# A nanobody against CbiX: prolines, histidines and charged pairs

The target was CbiX, a bacterial protein of cobalamin (vitamin B12) biosynthesis.

Target sequence, possibly a single domain: MRAILLLGHGSKADGANQSMYQIAQLIKEKGGYETVECAFLGLSPPFIHHGIERCVSQGAREIIVIPYFLLAGEHVRRDLPKKVDEEKEKYPETDIILGPPIGFHPKLAEIILERINEVDGHNKRSQRY

The binder was a nanobody, a single antibody domain with three recognition loops, CDR1 to CDR3.

Starting sequence: QVQLAETGGGLVQPGGARTLSCAASESISSFNIMGWYRQAPGKPRELVAEIMTNGDTYYGDSLKGRFTISRDNAANTVNLQMNNLAPEDTALYYCNAITREGLRDKNYWGQGTQVTVSS

The predicted pose of the binder on its target:
Amino acid sequence: MRAILLLGHGSKADGANQSMYQIAQLIKEKGGYETVECAFLGLSPPFIHHGIERCVSQGAREIIVIPYFLLAGEHVRRDLPKKVDEEKEKYPETDIILGPPIGFHPKLAEIILERINEVDGHNKRSQRY
Amino acid sequence: QVQLAETGGGLVQPGGARTLSCAASESISSFNIMGWYRQAPGKPRELVAEIMTNGDTYYGDSLKGRFTISRDNAANTVNLQMNNLAPEDTALYYCNAITREGLRDKNYWGQGTQVTVSS
Repeated sequence: MRAILLLGHGSKADGANQSMYQIAQLIKEKGGYETVECAFLGLSPPFIHHGIERCVSQGAREIIVIPYFLLAGEHVRRDLPKKVDEEKEKYPETDIILGPPIGFHPKLAEIILERINEVDGHNKRSQRY
Repeated sequence: QVQLAETGGGLVQPGGARTLSCAASESISSFNIMGWYRQAPGKPRELVAEIMTNGDTYYGDSLKGRFTISRDNAANTVNLQMNNLAPEDTALYYCNAITREGLRDKNYWGQGTQVTVSS
């Protein structure tokens, strides 16, 4: 069974991670995955080891780790593969694969255009009053 | 609203031992993960120990088996036994608990209890 682990930076702000959980739910539904988990690099749990353990405990033999980042600093780029390698050592019978981050994708431009249109709609509503 | 209360902090001599206790306003069986974190002045908060629903435990790398986390369901507490304490263990120790609702995790934190190891 292939599981998906979405990996975010983490935030102390209440509710800031909620959108990532919403995306995880959509990936599960649209992709037909039995297991989609969220984890974070720092600040607050669950951390990578929690997410990996959760996937393994649900019967995963393959885990695709997707970094949920538009931008990744040099330290994250260097440190993330090391963290994933540590998990590979703990679970030698499980294939743990670090996939590419979100980064650049044409669909991101479509999302931004939709957000711009929401501003236009908001301005039109404001003018009516 | 979940509330966590840490007790057991204070001043300790080097080589000493101390048990921290975390009491929860709800049954500790309702949390997927409970744990202890610590933060020394000017340093980031770090994992000390955690215990999962199935009883599995994880420890911070720097602790080298000196610390033990356990559940006490009768007292409704999660406890941290700390042995052979040293000045570098001086920190504010926080209890953490995670509830799970679907795919969502919600973190709860205590206010912390200070452990000070004299030099």

Numbering is sequential along each chain and follows no antibody convention. All structures and outcomes described here were predicted by a model, and none was measured.

The site centred on a target loop containing Pro45, Pro46 and Phe47. One neighbouring helix presented His49, His50, Glu53 and Arg54, another presented Tyr21, Ala24 and Gln25, and a strand supplied Glu37. The nanobody's CDR2 faced the histidines, its framework met the loop, and CDR3 stretched from the prolines to the Tyr21 helix. In each trial, a script made one or more replacements in the baseline, the best design up to that point.

## CDR3 and the surroundings of target Arg54

For the Ile98→Arg variant, the interface was predicted to bind far worse. Ile98, in CDR3, had rested against target Pro45, whereas the variant could not be placed with confidence. A proline ring offers a small nonpolar surface, probably a poor partner for a long, charged side chain.

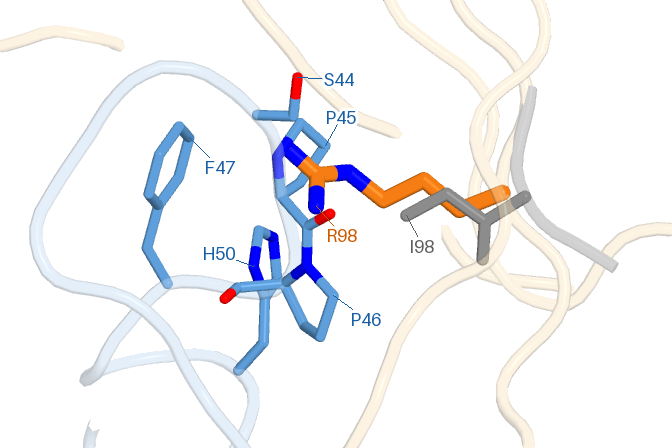
Ile98→Arg, overlaid on the baseline pose near target Pro45 and Pro46, with the old side chain gray, the new one orange and target residues blue. Throughout, dashed lines are the polar contacts of just the one model drawn; a bond that most other predictions lack is treated as absent in the text.

Tyr58→Pro + Arg100→Lys + Arg104→Trp was modelled as a much weaker binder. In CDR2, Tyr58 had touched target His49. In CDR3, Arg100 had formed a salt bridge with target Glu37 and lain against target Arg54 despite their like charges, while Arg104 had leaned on target Tyr21. The variant had no reliable pose, and the three replacements could not be judged separately.

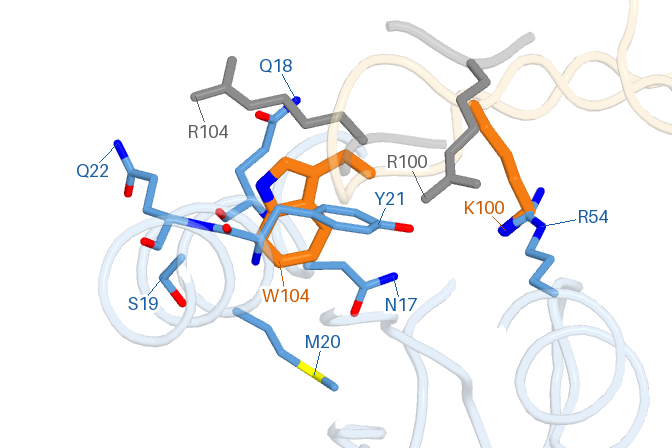
Arg104→Trp and Arg100→Lys, overlaid on the baseline pose near target Gln18, Tyr21 and Arg54.

With Asn32→Gly, predicted affinity was essentially neither gained nor lost. This CDR1 asparagine had only grazed target Arg54, and glycine made no lasting contact, so the side chain appeared dispensable. The baseline stood.

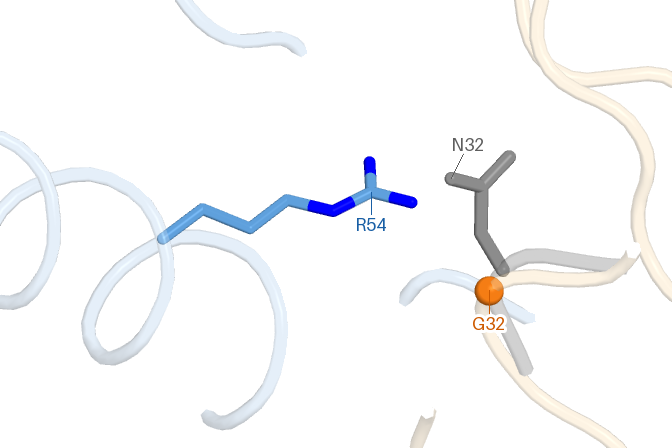
Asn32→Gly beside target Arg54.

Computationally, the binder carrying Asp105→Glu bound very unfavorably compared with the baseline. Asp105, in CDR3, had formed a salt bridge with target Arg54, packed against target Pro46 and made a backbone hydrogen bond to target Tyr21. Glutamate kept the charge and added just one methylene, yet its binding mode was uncertain. The position seemed to demand a particular reach as well as an acid.

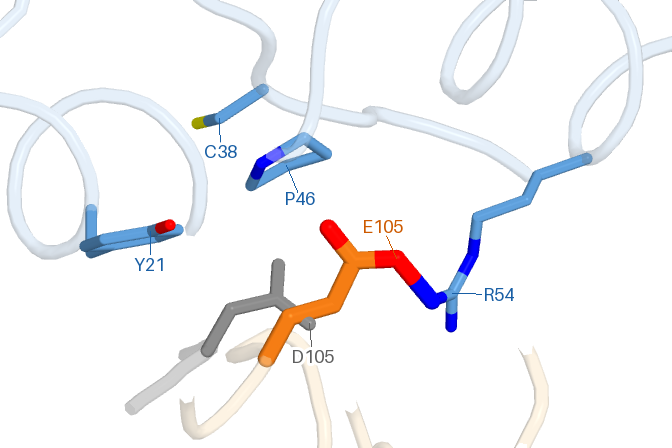
Asp105→Glu among target Tyr21, Pro46 and Arg54.

Modelling suggested that, upon Asp56→Leu + Arg100→Leu + Arg104→Asn, the binder lost much of its affinity. Asp56, in CDR2, had held no steady contact, but the arginines had engaged target Glu37, Arg54 and Tyr21. Leucine cannot form a salt bridge, and asparagine offers less packing surface than arginine. Either might have mattered, though no dependable pose emerged.

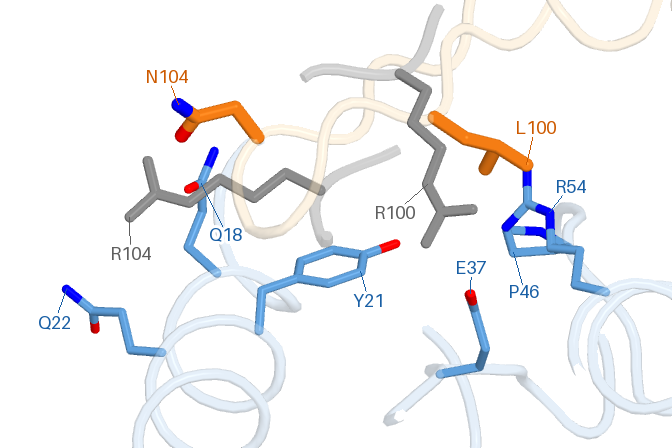
Arg100→Leu and Arg104→Asn, overlaid on the baseline pose near target Tyr21, Glu37 and Arg54.

For the Asp105→Val variant, the computed interface bound far worse, and its arrangement was unresolved. Valine is close to aspartate in size but has no charge to offer target Arg54. Together with the glutamate result, this implied that neither size nor charge was sufficient alone.

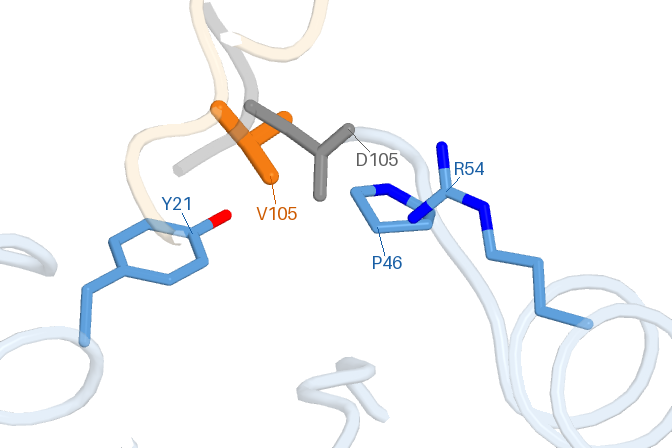
Asp105→Val, overlaid on the baseline pose near target Tyr21, Pro46 and Arg54.

## CDR2 and the target's histidine helix

Met52→Ser + Glu101→Arg + Asn107→His was predicted to be a far weaker binder. Met52, in CDR2, had packed against target Glu53. In CDR3, Glu101 had lacked a regular partner, while Asn107 had touched target Pro45 and hydrogen-bonded to its backbone. Serine offers less surface and histidine a different bonding geometry, but the variant could not be positioned reliably and the cause remained open.

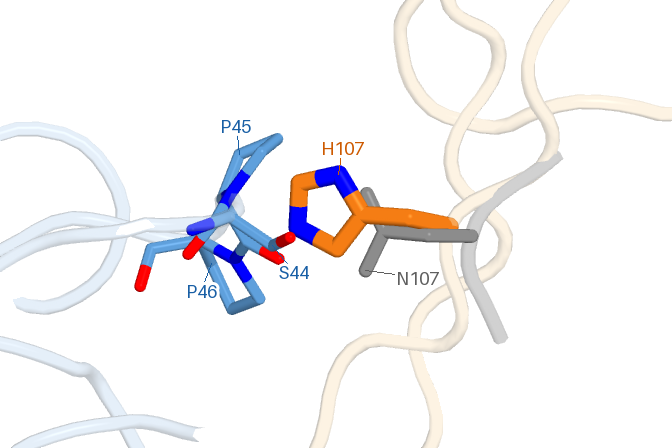
Asn107→His, overlaid on the baseline pose beside target Ser44, Pro45 and Pro46.

Asp56→Thr brought no clear gain or loss of modelled affinity. Neither side chain held a persistent contact with the target. Nearby, binder Asn54 acquired a hydrogen bond to target Glu53, a reminder that an extra bond need not improve a design. The replacement was not kept.

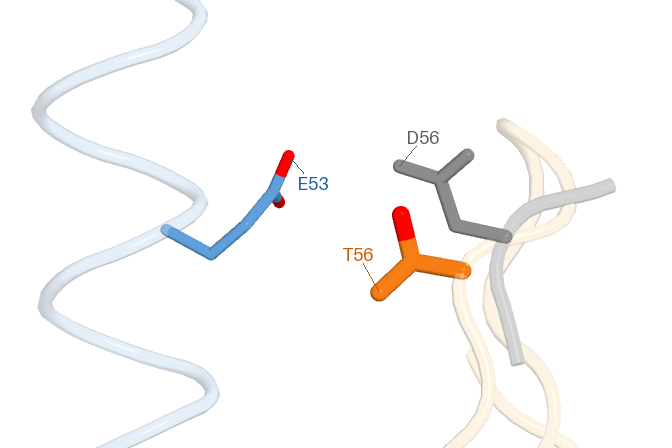
Asp56→Thr near target Glu53.

In the calculations, the binder carrying Glu50→Leu bound unfavorably relative to the baseline. This CDR2 glutamate had packed against target His49 and His50 and hydrogen-bonded to both. Leucine's side chain can make no such bonds, and the variant's placement was doubtful. The histidines apparently preferred a polar partner.

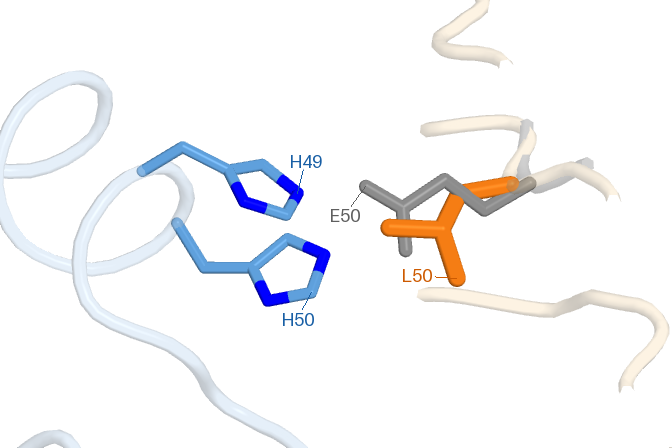
Glu50→Leu, overlaid on the baseline pose opposite target His49 and His50.

## CDR3 from the proline pair to the Tyr21 helix

Modelling indicated that, upon Ile98→Leu, the binder gained affinity. Isoleucine had reached target Pro45 alone, while leucine covered both Pro45 and Pro46. The two are isomers, but leucine branches one carbon farther from the backbone, which plausibly fitted the paired rings better. The rest of CDR3 adjusted too: Arg104 met target Gln18, and Asp105 packed against target Tyr21, exchanging its backbone hydrogen bond for another bond to that residue. This variant became the baseline.

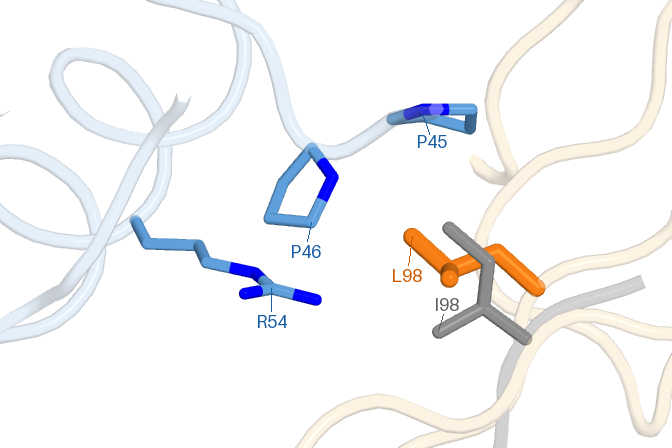
Ile98→Leu beside target Pro45, Pro46 and Arg54.

For the Leu98→Ile + Arg100→Trp + Arg104→Leu variant, the interface was expected to bind far worse. It undid the preceding gain and put hydrophobic side chains where arginines had paired with target Glu37 and hydrogen-bonded to target Gln18. No trustworthy pose was found. Since Ile98 had been compatible with a defined pose in the starting design, the reversion alone seemed an insufficient explanation.

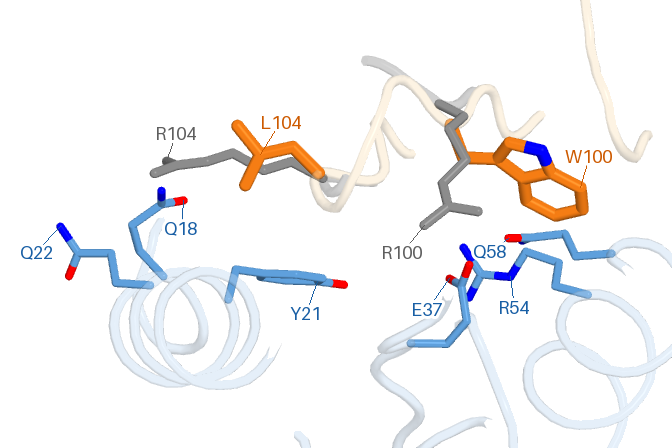
Arg104→Leu and Arg100→Trp near target Gln18, Tyr21, Glu37 and Arg54.

Leu98→Met + Arg104→Trp + Asn107→Gly was a much weaker binder in the model, with no settled orientation. The original residues had covered the target's proline pair, met its Gln18 and Tyr21, and bonded to its Pro45 backbone, respectively. Methionine is more flexible than leucine, tryptophan is bulky and rigid, and glycine has no side chain to bond with. Any of these could have contributed.

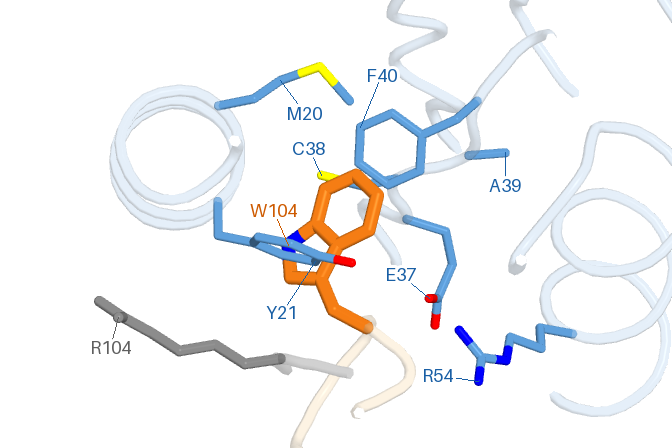
Arg104→Trp, overlaid on the baseline pose near target Tyr21, Glu37 and Arg54.

After Leu103→Ile, computed affinity was about the same. In this baseline, Leu103 of CDR3 had touched target Gln25, and isoleucine reached Ala24 as well. Meanwhile, Arg104 stopped packing against target Gln18, as did Asp105 against target Tyr21. The changes may have offset one another, and the baseline was retained.

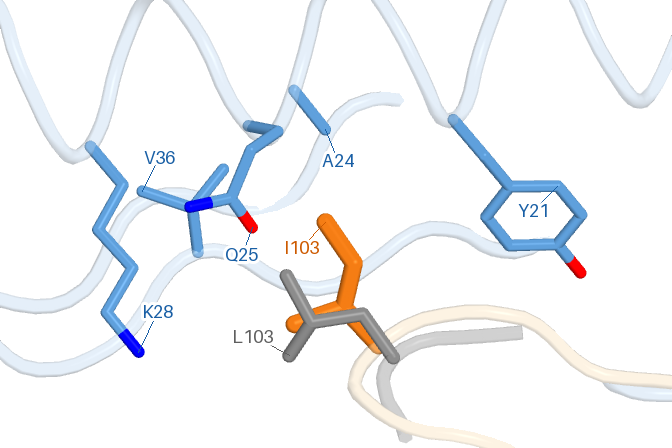
Leu103→Ile beside target Tyr21, Ala24 and Gln25.

## CDR2 and CDR3 across the site

Computationally, the binder carrying Tyr58→Trp + Leu98→Glu + Arg100→Gln bound much less favorably than the baseline. Tyr58 had packed against target His49 and, in this baseline, hydrogen-bonded to target Lys90. The replacements removed its hydroxyl, put a charge at the position facing the prolines and neutralized the partner of target Glu37. Each was a plausible liability, but the complex was too uncertain to distinguish them.

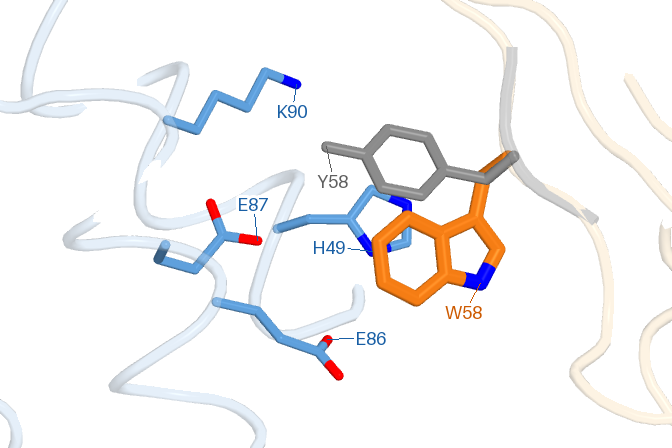
Tyr58→Trp, overlaid on the baseline pose near target His49 and Lys90.

Upon Asn54→Gln + Arg100→His + Asp105→Lys, the model suggested a large loss of affinity and gave no convincing pose. Binder Asn54 had merely brushed target Glu53, whereas the other two residues had each made a salt bridge. Histidine is shorter than arginine and usually neutral, and lysine would bring a positive charge toward target Arg54. Disruption of both pairs was a reasonable but unproven explanation.

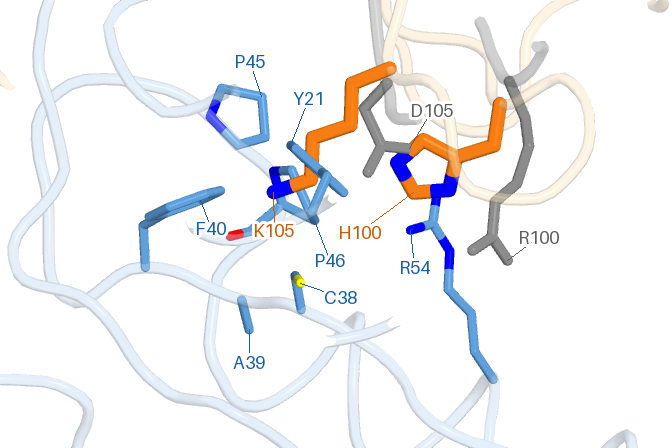
Asp105→Lys and Arg100→His, overlaid on the baseline pose near target Tyr21, Pro46 and Arg54.

For the Tyr58→Lys + Leu103→Phe + Asp105→Val variant, the predicted interface bound far worse and was poorly defined. Lysine replaced a ring that had met target His49 and Lys90, and phenylalanine added bulk at the position beside target Gln25. Valine again removed the acid facing target Arg54. That replacement had been very damaging alone in the starting design, so little could be inferred about the other two.

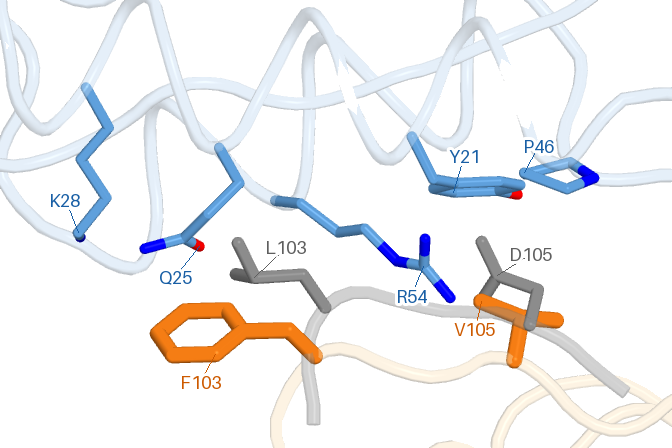
Asp105→Val and Leu103→Phe, overlaid on the baseline pose near target Tyr21, Gln25 and Arg54.

Asn32→Gly + Glu50→Thr + Leu103→Ile was predicted to be a far stronger binder, and became the baseline. Position 32 had no stable contact before or after. Thr50 kept the packing and hydrogen bond with target His50 but gave up the bond to His49, and Ile103 again reached target Ala24 as well as Gln25. Elsewhere, framework Leu47 met target Phe47 and binder Asn54 bonded to target Glu53. Binder Asp56 came close to that similarly charged glutamate, and Asp105 lost its contacts with target Tyr21.

Threonine, unlike leucine, preserved a polar partner for the histidine, and its smaller size may have let the surfaces settle differently. However, it was never tested alone. The other two replacements had each made little difference singly, so the gain could be assigned only to the combination.

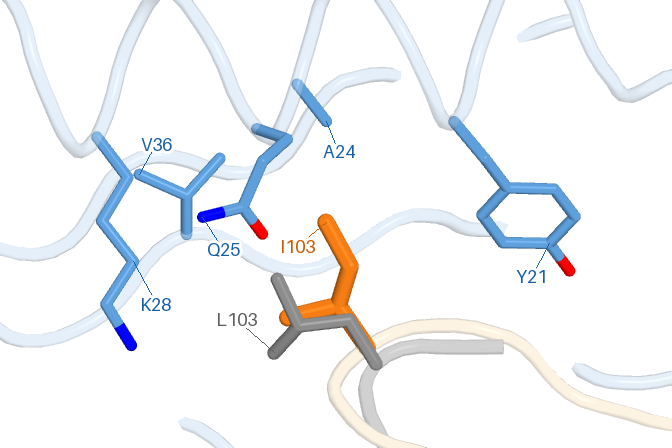
Leu103→Ile near target Tyr21, Ala24, Gln25 and Lys28.

## The interface as a whole

The best design carried Asn32→Gly + Glu50→Thr + Ile98→Leu + Leu103→Ile. It was predicted to bind far better than the starting nanobody, although confidence in its interface was only moderate.

Final sequence: QVQLAETGGGLVQPGGARTLSCAASESISSFGIMGWYRQAPGKPRELVATIMTNGDTYYGDSLKGRFTISRDNAANTVNLQMNNLAPEDTALYYCNALTREGIRDKNYWGQGTQVTVSS

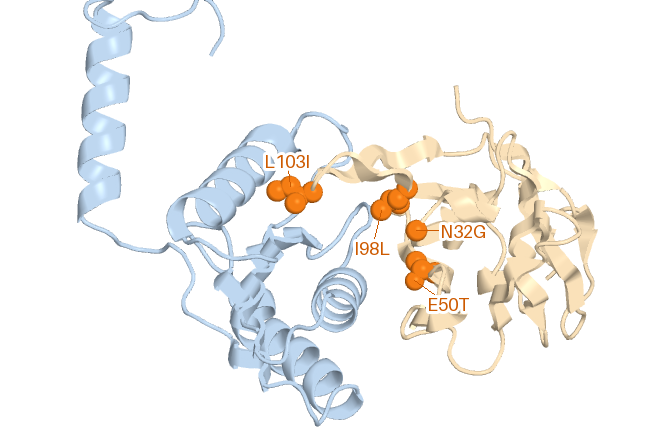
The whole final complex, with the target pale blue, the binder pale orange and the side chains that differ from the start shown as orange spheres.

The predictions favored nonpolar cover for the target's central loop. Leucine at binder position 98 spanned Pro45 and Pro46, with framework Tyr37 and Leu47 against target Phe47 and binder Asn107 bonded to the loop's backbone. They also favored a short acid at binder position 105, where aspartate paired with target Arg54. Opposite target His50, binder position 50 did best with a hydrogen-bonding side chain, threonine in the best combination.

Arg100 against target Glu37, Arg104 against target Tyr21 and Tyr58 against target His49 seemed worth preserving, though they were only ever replaced in groups. Binder position 103 accepted either leucine or isoleucine, and positions 32 and 56 tolerated the single replacements tried, although Asp56 formed a salt bridge with target Lys90 in the final model.

The predictions argued against a charge facing the prolines, a longer or uncharged residue at binder position 105, a purely hydrocarbon side chain opposite the histidines, and drastic changes to several CDR3 contacts at once.